# Mutating an antibody Fv against a PaaI family thioesterase

The target is a PaaI family thioesterase from Planctomycetota.

Target sequence: MTAESTPNNPPPQRDWAQNRFATLLHLPPLEMRDGGARMEFVVEEIHLRPGGVVHGGVFATVLDTVTGYVGYIVGPPNHEVLTMQLNVNMTSTAKLGDRLIATAKALHSGRRTAVVHGELRRDDGKLLATGSATLFYVKGEISS

Starting Fv, with VH and VL each numbered sequentially: VH: EVQLVESGGGLVKPGGSLKLSCAASGFDFDFFDLSWVRQTPEKRLEWVAMINDDGSSKYYPDSVKGRFTISRDNAKNTLYLQMSSLRSEDTAMYYCARVRRLGALDYWGQGTLVTVSA VL: DIQMTQSPASQSASLGESVTITCLASQTVNNALAWYQQKPGKSPQLLIYAASFLKDGVPSRFSGSGSGTKFSFKISSLQAEDFVSYYCQQFGNNPLTFGGGTKLEIK

Every structure and binding outcome described here comes from computational prediction rather than measurement.

## VH loops at the target's helix and adjoining loop

The first mutant is VH p.Arg101Pro / VL p.Asn94Leu. VH Arg101, in CDR-H3, hydrogen-bonds to the backbone of target Tyr72, Pro76 and His79, while VL Asn94 bonds to the backbone of target Ser5. For this pair, the model expects binding to fall sharply. No reliable complex emerges. Proline cannot donate arginine's hydrogen bonds and may distort the loop, though the VL mutation could also contribute.

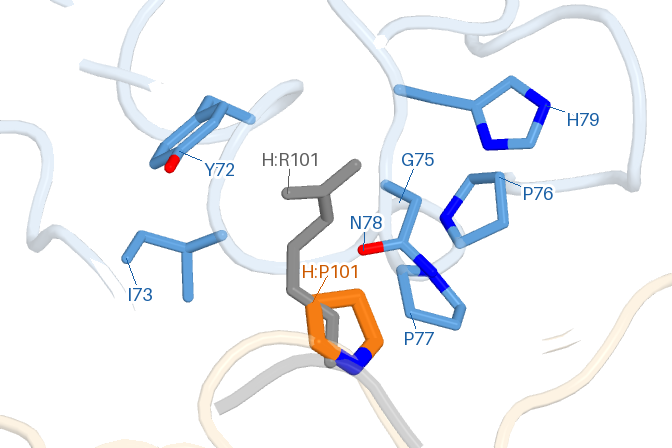
VH p.Arg101Pro near target Tyr72, Pro76 and His79, with the old side chain gray, the new one orange and target residues blue. Each close-up shows one of several predicted models, with close polar atoms joined by dashes; the text follows the consensus of the predictions, so the two can differ.

In VH p.Phe32Tyr / VL p.Asn30Tyr, the original VH Phe32 rests on target Pro77, and VL Asn30 has no lasting contact. Predicted affinity increases, and this mutant becomes the working design. VH Tyr32 stays on the proline, VL Tyr30 reaches target Pro11 and Arg14, and VH Asp53 gains a salt bridge to target Lys139. Either the added packing or the salt bridge could explain the gain.

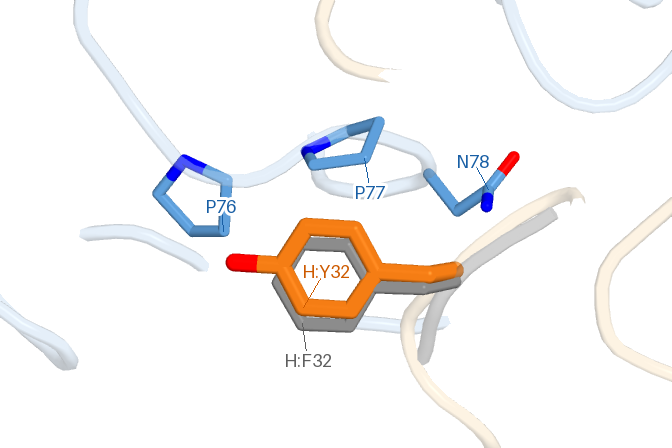
VH p.Phe32Tyr beside target Pro76, Pro77 and Asn78.

VH p.Tyr32Leu / VH p.Arg101Ser replaces both the ring on target Pro77 and the arginine bonded to the neighboring target backbone. Put simply, the binder is predicted to stick far less tightly. It cannot be placed with confidence, plausibly because serine is too short to span the backbone groups that arginine reaches.

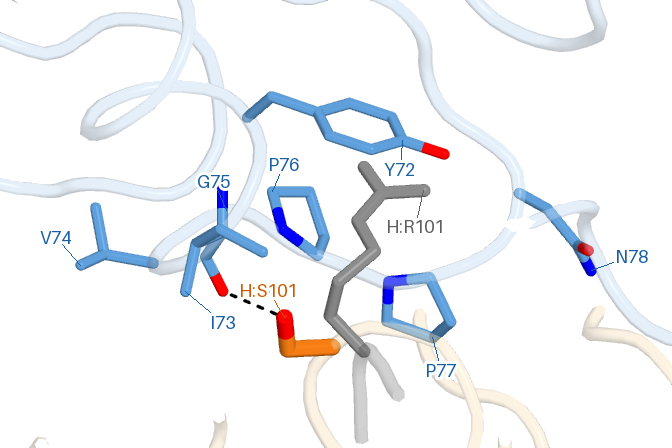
VH p.Arg101Ser beside the target stretch from Tyr72 to Asn78.

VH p.Tyr32Ile / VH p.Gly103Met changes the same ring and a CDR-H3 glycine that grazes target Pro7. This mutant underperforms the working design in predicted binding. VH Ile32 still meets target Pro77 and VH Met103 lies against target Pro7, but VH Phe31 and VH Asp53 lose contacts with target Asn78. The extra packing may come at the cost of the fit around that loop.

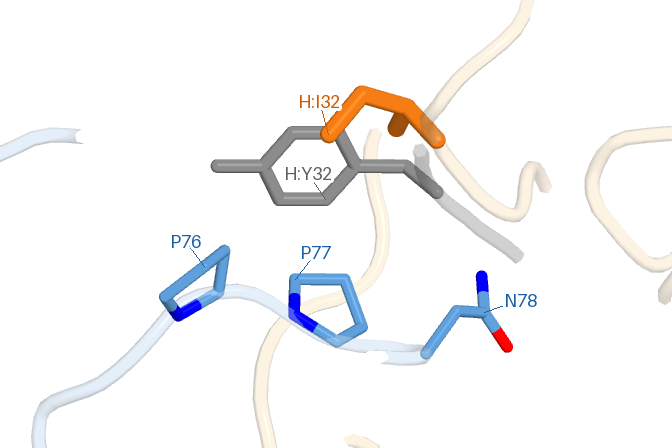
VH p.Tyr32Ile next to target Pro76, Pro77 and Asn78.

## Contacts near the target's N-terminal segment

Next is VH p.Leu102Asn / VL p.Phe91Leu. VH Leu102 sits against target Pro11 and Ile73, and VL Phe91 brushes target Asn8. With these mutations, the modelled binder appears to bind less tightly. Both new side chains make only glancing contact, and VH Phe31 loses its backbone bond to target Asn78. Polar asparagine probably suits the nonpolar patch less well than leucine.

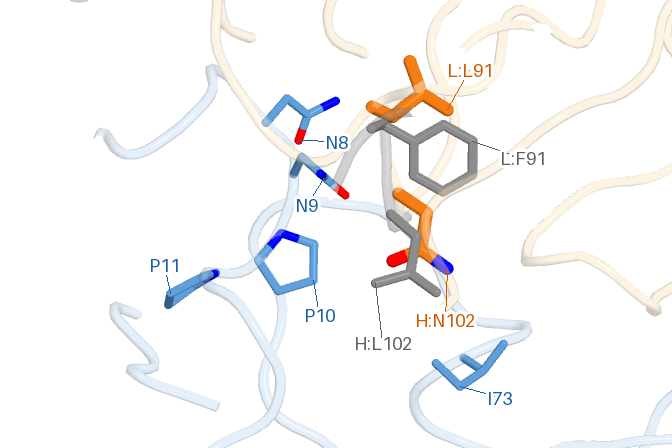
VH p.Leu102Asn / VL p.Phe91Leu with target Asn8 to Pro11 and Ile73.

VH p.Phe31Ile / VL p.Tyr30Gly removes two rings: the VH one touches target His79, Arg111 and Lys139, and the VL one target Pro11 and Arg14. The model expects binding to hold about level, and the working design stays unchanged. The ring contacts disappear, but the pose shifts. VH Ile31 meets target Pro77, VH Leu102 reaches target Met32, and VH Asp33 bonds to target Asn8 instead of Asn78. These gains may offset the losses.

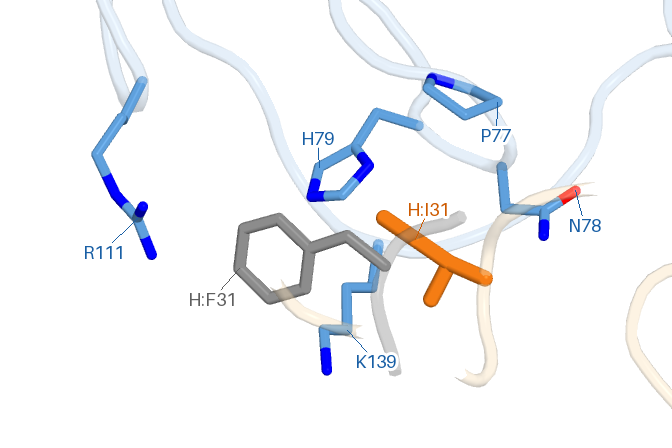
VH p.Phe31Ile among target Pro77, Asn78, His79, Arg111 and Lys139.

## VL around the target's Met32 strand

In VL p.Val29Tyr / VL p.Asn31Thr / VL p.Ser52Ala, the outgoing valine skims target Pro11. The asparagine bonds to target Gln13 and touches Met32, and the serine bonds to the backbone of target Asp34 and Gly35. Predicted affinity decreases. In a shifted pose, VL Tyr29 finds no steady partner, VL Thr31 bonds to target Tyr69, and VL Ala52 hydrogen-bonds only through its backbone. Losing the serine hydroxyl is one likely cost.

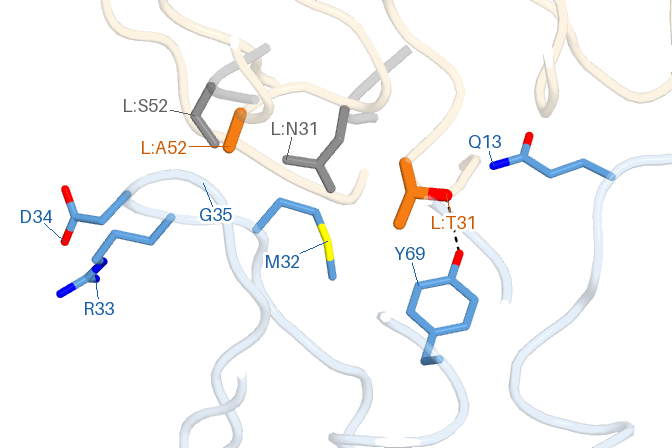
VL p.Asn31Thr / VL p.Ser52Ala with target Gln13, Met32 to Gly35 and Tyr69.

VL p.Asn31Val / VL p.Tyr49Trp alters that same asparagine and a framework tyrosine resting on target Ile73. The binder is expected to stick less tightly. VL Trp49 extends to target Val74, but the pose moves, VL Val31 cannot keep the bond to target Gln13, and VL Tyr30 leaves target Arg14. The larger ring apparently fails to make up for these changes.

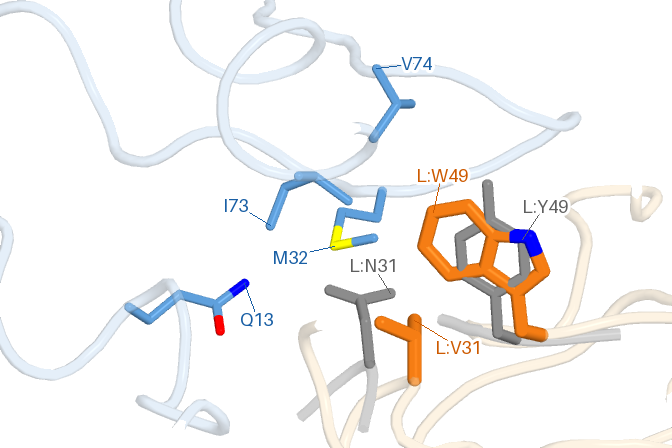
VL p.Asn31Val / VL p.Tyr49Trp near target Gln13, Met32, Ile73 and Val74.

VH p.Asp28Lys / VL p.Tyr30Asn / VL p.Phe53Lys spans both chains. VH Asp28 forms a salt bridge with target Arg111, VL Tyr30 touches target Pro11 and Arg14, and VL Phe53 nestles among target Met32, Gly35, Gly36, Ile73 and Val74. In the prediction, this mutant falls far behind the working design. Its pose is uncertain, but one lysine would plausibly repel the target arginine while the other brings charge into a nonpolar patch.

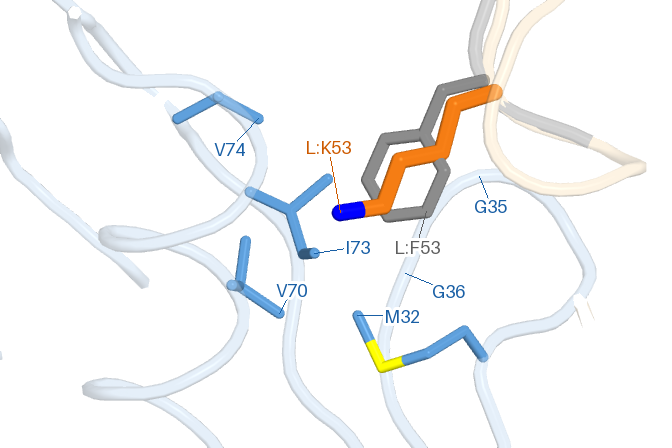
VL p.Phe53Lys, overlaid on the working design's pose, with target Met32, Gly35, Ile73 and Val74.

## VH along the target's helix, Asn78 and Lys139

Consider VH p.Phe31Ile / VH p.Leu34Met / VH p.Arg100Lys. The phenylalanine touches target His79, Arg111 and Lys139, the leucine has no steady contact, and the arginine bonds to the backbone of target Ile73 and Val74. The modelled binder appears to bind much less tightly. The pose shifts, and VH Lys100 merely grazes target Val74 and Gly75. Since VH Ile31 is tolerated in an earlier mutant, suspicion falls on the lysine, which keeps arginine's charge but lacks its hydrogen-bonding geometry.

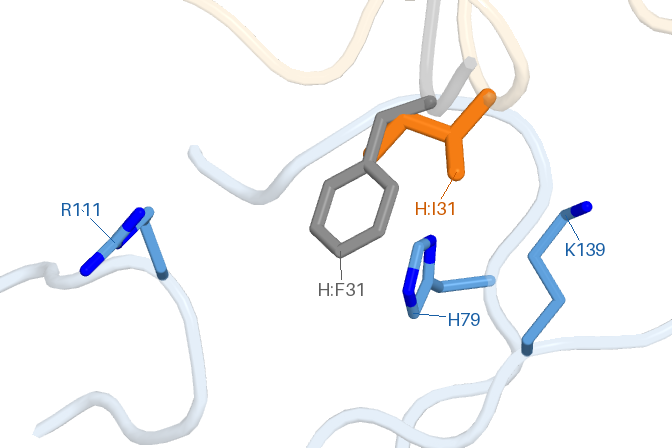
VH p.Phe31Ile beside target His79, Arg111 and Lys139.

VH p.Arg101Ile / VL p.Tyr30Leu exchanges the arginine bonded to target Tyr72, Pro76 and His79, and the tyrosine on target Pro11 and Arg14. The model expects binding to drop steeply. As with the other VH Arg101 replacements, no dependable pose results. None is tested alone, but the pattern suggests that these backbone bonds anchor the complex.

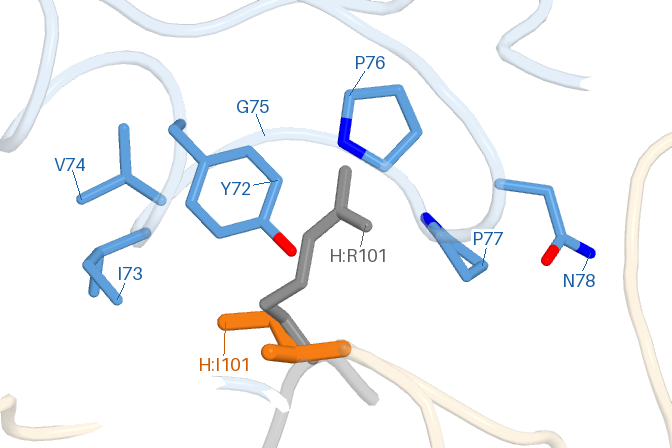
VH p.Arg101Ile alongside target Tyr72 to Asn78.

In VH p.Asp53Gln / VH p.Arg100Ile, the original aspartate touches target Asn78 and pairs with Lys139, while the arginine holds the backbone at the end of the target helix. Computed affinity decreases greatly. The binder has no clear placement. Glutamine lacks the charge for a salt bridge and isoleucine's side chain cannot hydrogen-bond, so both may contribute.

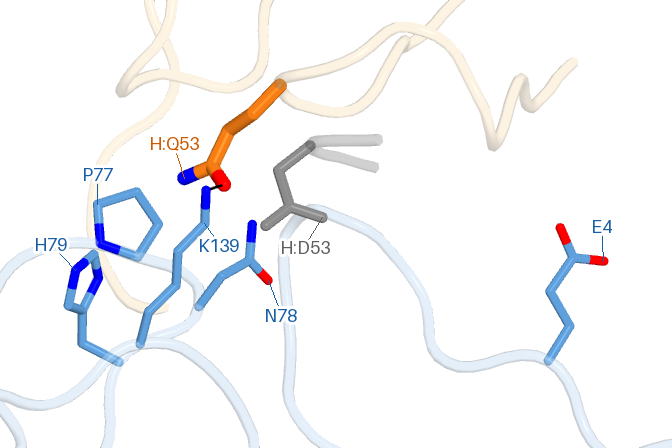
VH p.Asp53Gln with target Glu4, Asn78, His79 and Lys139.

VH p.Phe31Trp / VL p.Tyr49His changes the VH ring on target His79, Arg111 and Lys139, and the VL ring on target Ile73. The binder is predicted to stick more tightly, and both mutations join the working design. VH Trp31 keeps the old contacts and adds target Pro76 and Arg112, whereas VL His49 only skims target Ile73. A broad, electron-rich indole should suit cationic neighbors, although its effect cannot be separated from the histidine's.

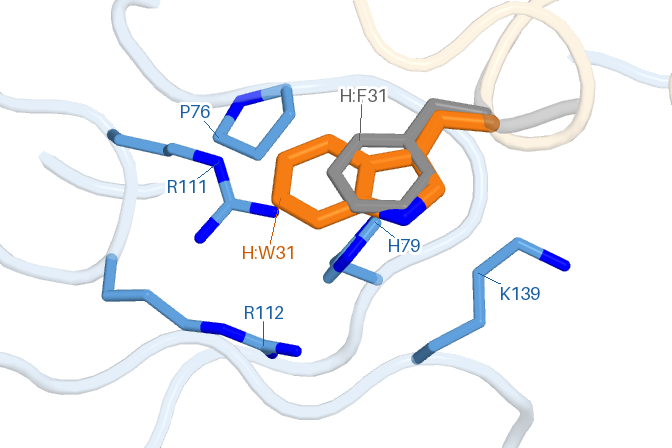
VH p.Phe31Trp among target Pro76, His79, Arg111, Arg112 and Lys139.

## VL loops along target Glu31 to Gly36

In VL p.Asn31Tyr / VL p.Ala32Asp / VL p.Leu96Phe, the outgoing asparagine contacts target Gln13 and Met32, the alanine brushes target Pro11, and the leucine has no stable partner. This mutant outperforms the working design in predicted binding and replaces it. VL Tyr31 lies along target Glu31 and Met32, bonding to the latter's backbone. VL Phe96 reaches target Pro7, while VL Asp32 makes no lasting contact. The new rings offer a plausible explanation, but neither is tested alone.

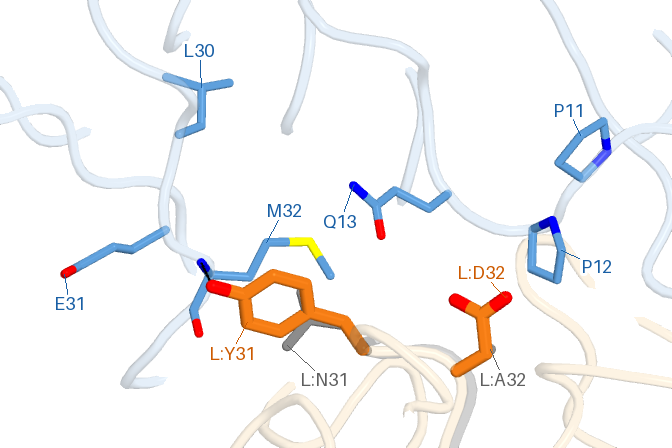
VL p.Asn31Tyr / VL p.Ala32Asp near target Pro11, Gln13, Glu31 and Met32.

VL p.Tyr31Ile / VL p.Phe53Val replaces that tyrosine on the target strand and the phenylalanine bridging strand and helix. In the model, the binder appears to bind far less tightly. VL Ile31 retains only target Met32, VL Val53 only target Gly35, and VL Ser52 loses target Arg33 and Asp34. The smaller, branched side chains probably cannot cover this surface.

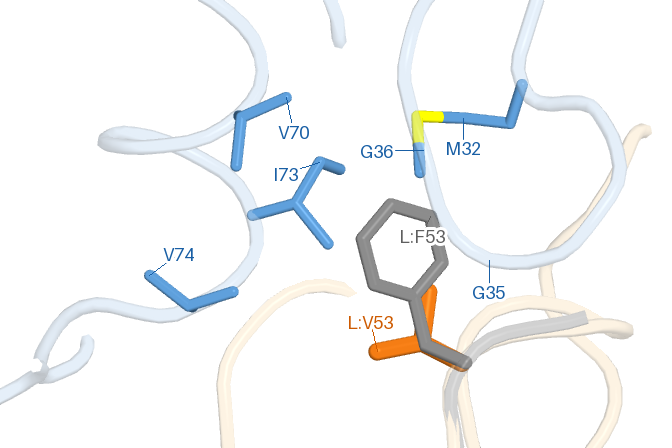
VL p.Phe53Val with target Met32, Gly35, Gly36, Ile73 and Val74.

VL p.Ser52Ile / VL p.Gly92Ser changes the serine bonded to target Asp34 and Gly35, and a glycine without steady contact. The model expects binding to fall substantially. VL Ile52 touches target Met32, Arg33 and Gly35 but loses the hydrogen bonds, and VL Ser92 scarcely reaches target Thr6 and Arg14. Together with the earlier alanine replacement, this suggests that the target loop favors a small hydroxyl side chain.

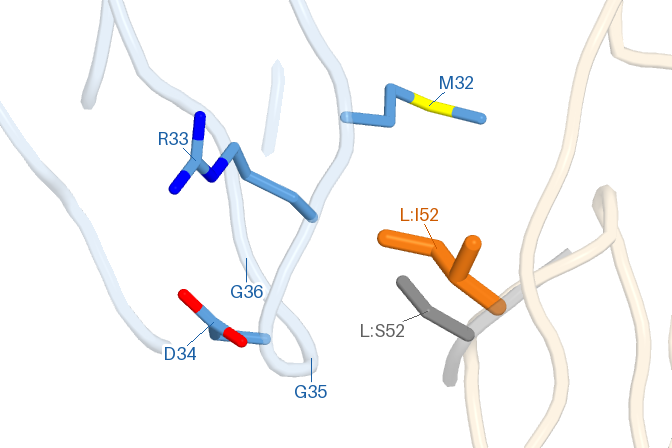
VL p.Ser52Ile beside target Met32 to Gly36.

## The whole interface

The best design carries VH p.Phe31Trp / VH p.Phe32Tyr / VL p.Asn30Tyr / VL p.Asn31Tyr / VL p.Ala32Asp / VL p.Tyr49His / VL p.Leu96Phe. It is predicted to bind far better than the start, with a confidently modelled interface.

Final sequence: VH: EVQLVESGGGLVKPGGSLKLSCAASGFDFDWYDLSWVRQTPEKRLEWVAMINDDGSSKYYPDSVKGRFTISRDNAKNTLYLQMSSLRSEDTAMYYCARVRRLGALDYWGQGTLVTVSA VL: DIQMTQSPASQSASLGESVTITCLASQTVYYDLAWYQQKPGKSPQLLIHAASFLKDGVPSRFSGSGSGTKFSFKISSLQAEDFVSYYCQQFGNNPFTFGGGTKLEIK

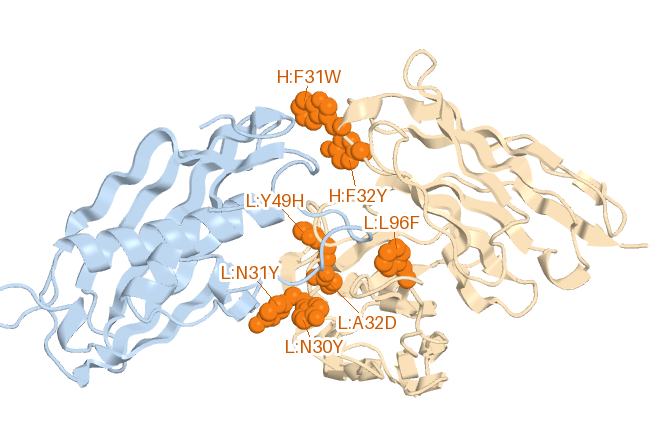
The final complex, with the target pale blue, the binder pale orange and side chains that differ from the start as orange spheres.

Because the mutations come in groups, the preference at each position is an inference. The predictions favor hydrogen bonds to the target's backbone: from VH Arg100 and VH Arg101 around the end of the helix, and from VL Ser52 at target Asp34 and Gly35. They also favor keeping the acidic VH Asp28 and VH Asp53 opposite target Arg111 and Lys139.

Around these polar anchors, they favor aromatic and nonpolar packing. VH Trp31 covers the target's basic patch, VH Tyr32 sits on target Pro77, and VH Leu102 meets target Ile73. VL Tyr31 and VL Phe53 engage the surface around target Met32, and VL Phe96 reaches target Pro7. VL position 30 appears more forgiving.

The predictions argue against replacing either CDR-H3 arginine, removing the hydroxyl of VL Ser52, shrinking the rings around target Met32, or placing polar or charged side chains against the nonpolar face of target Ile73 and Val74.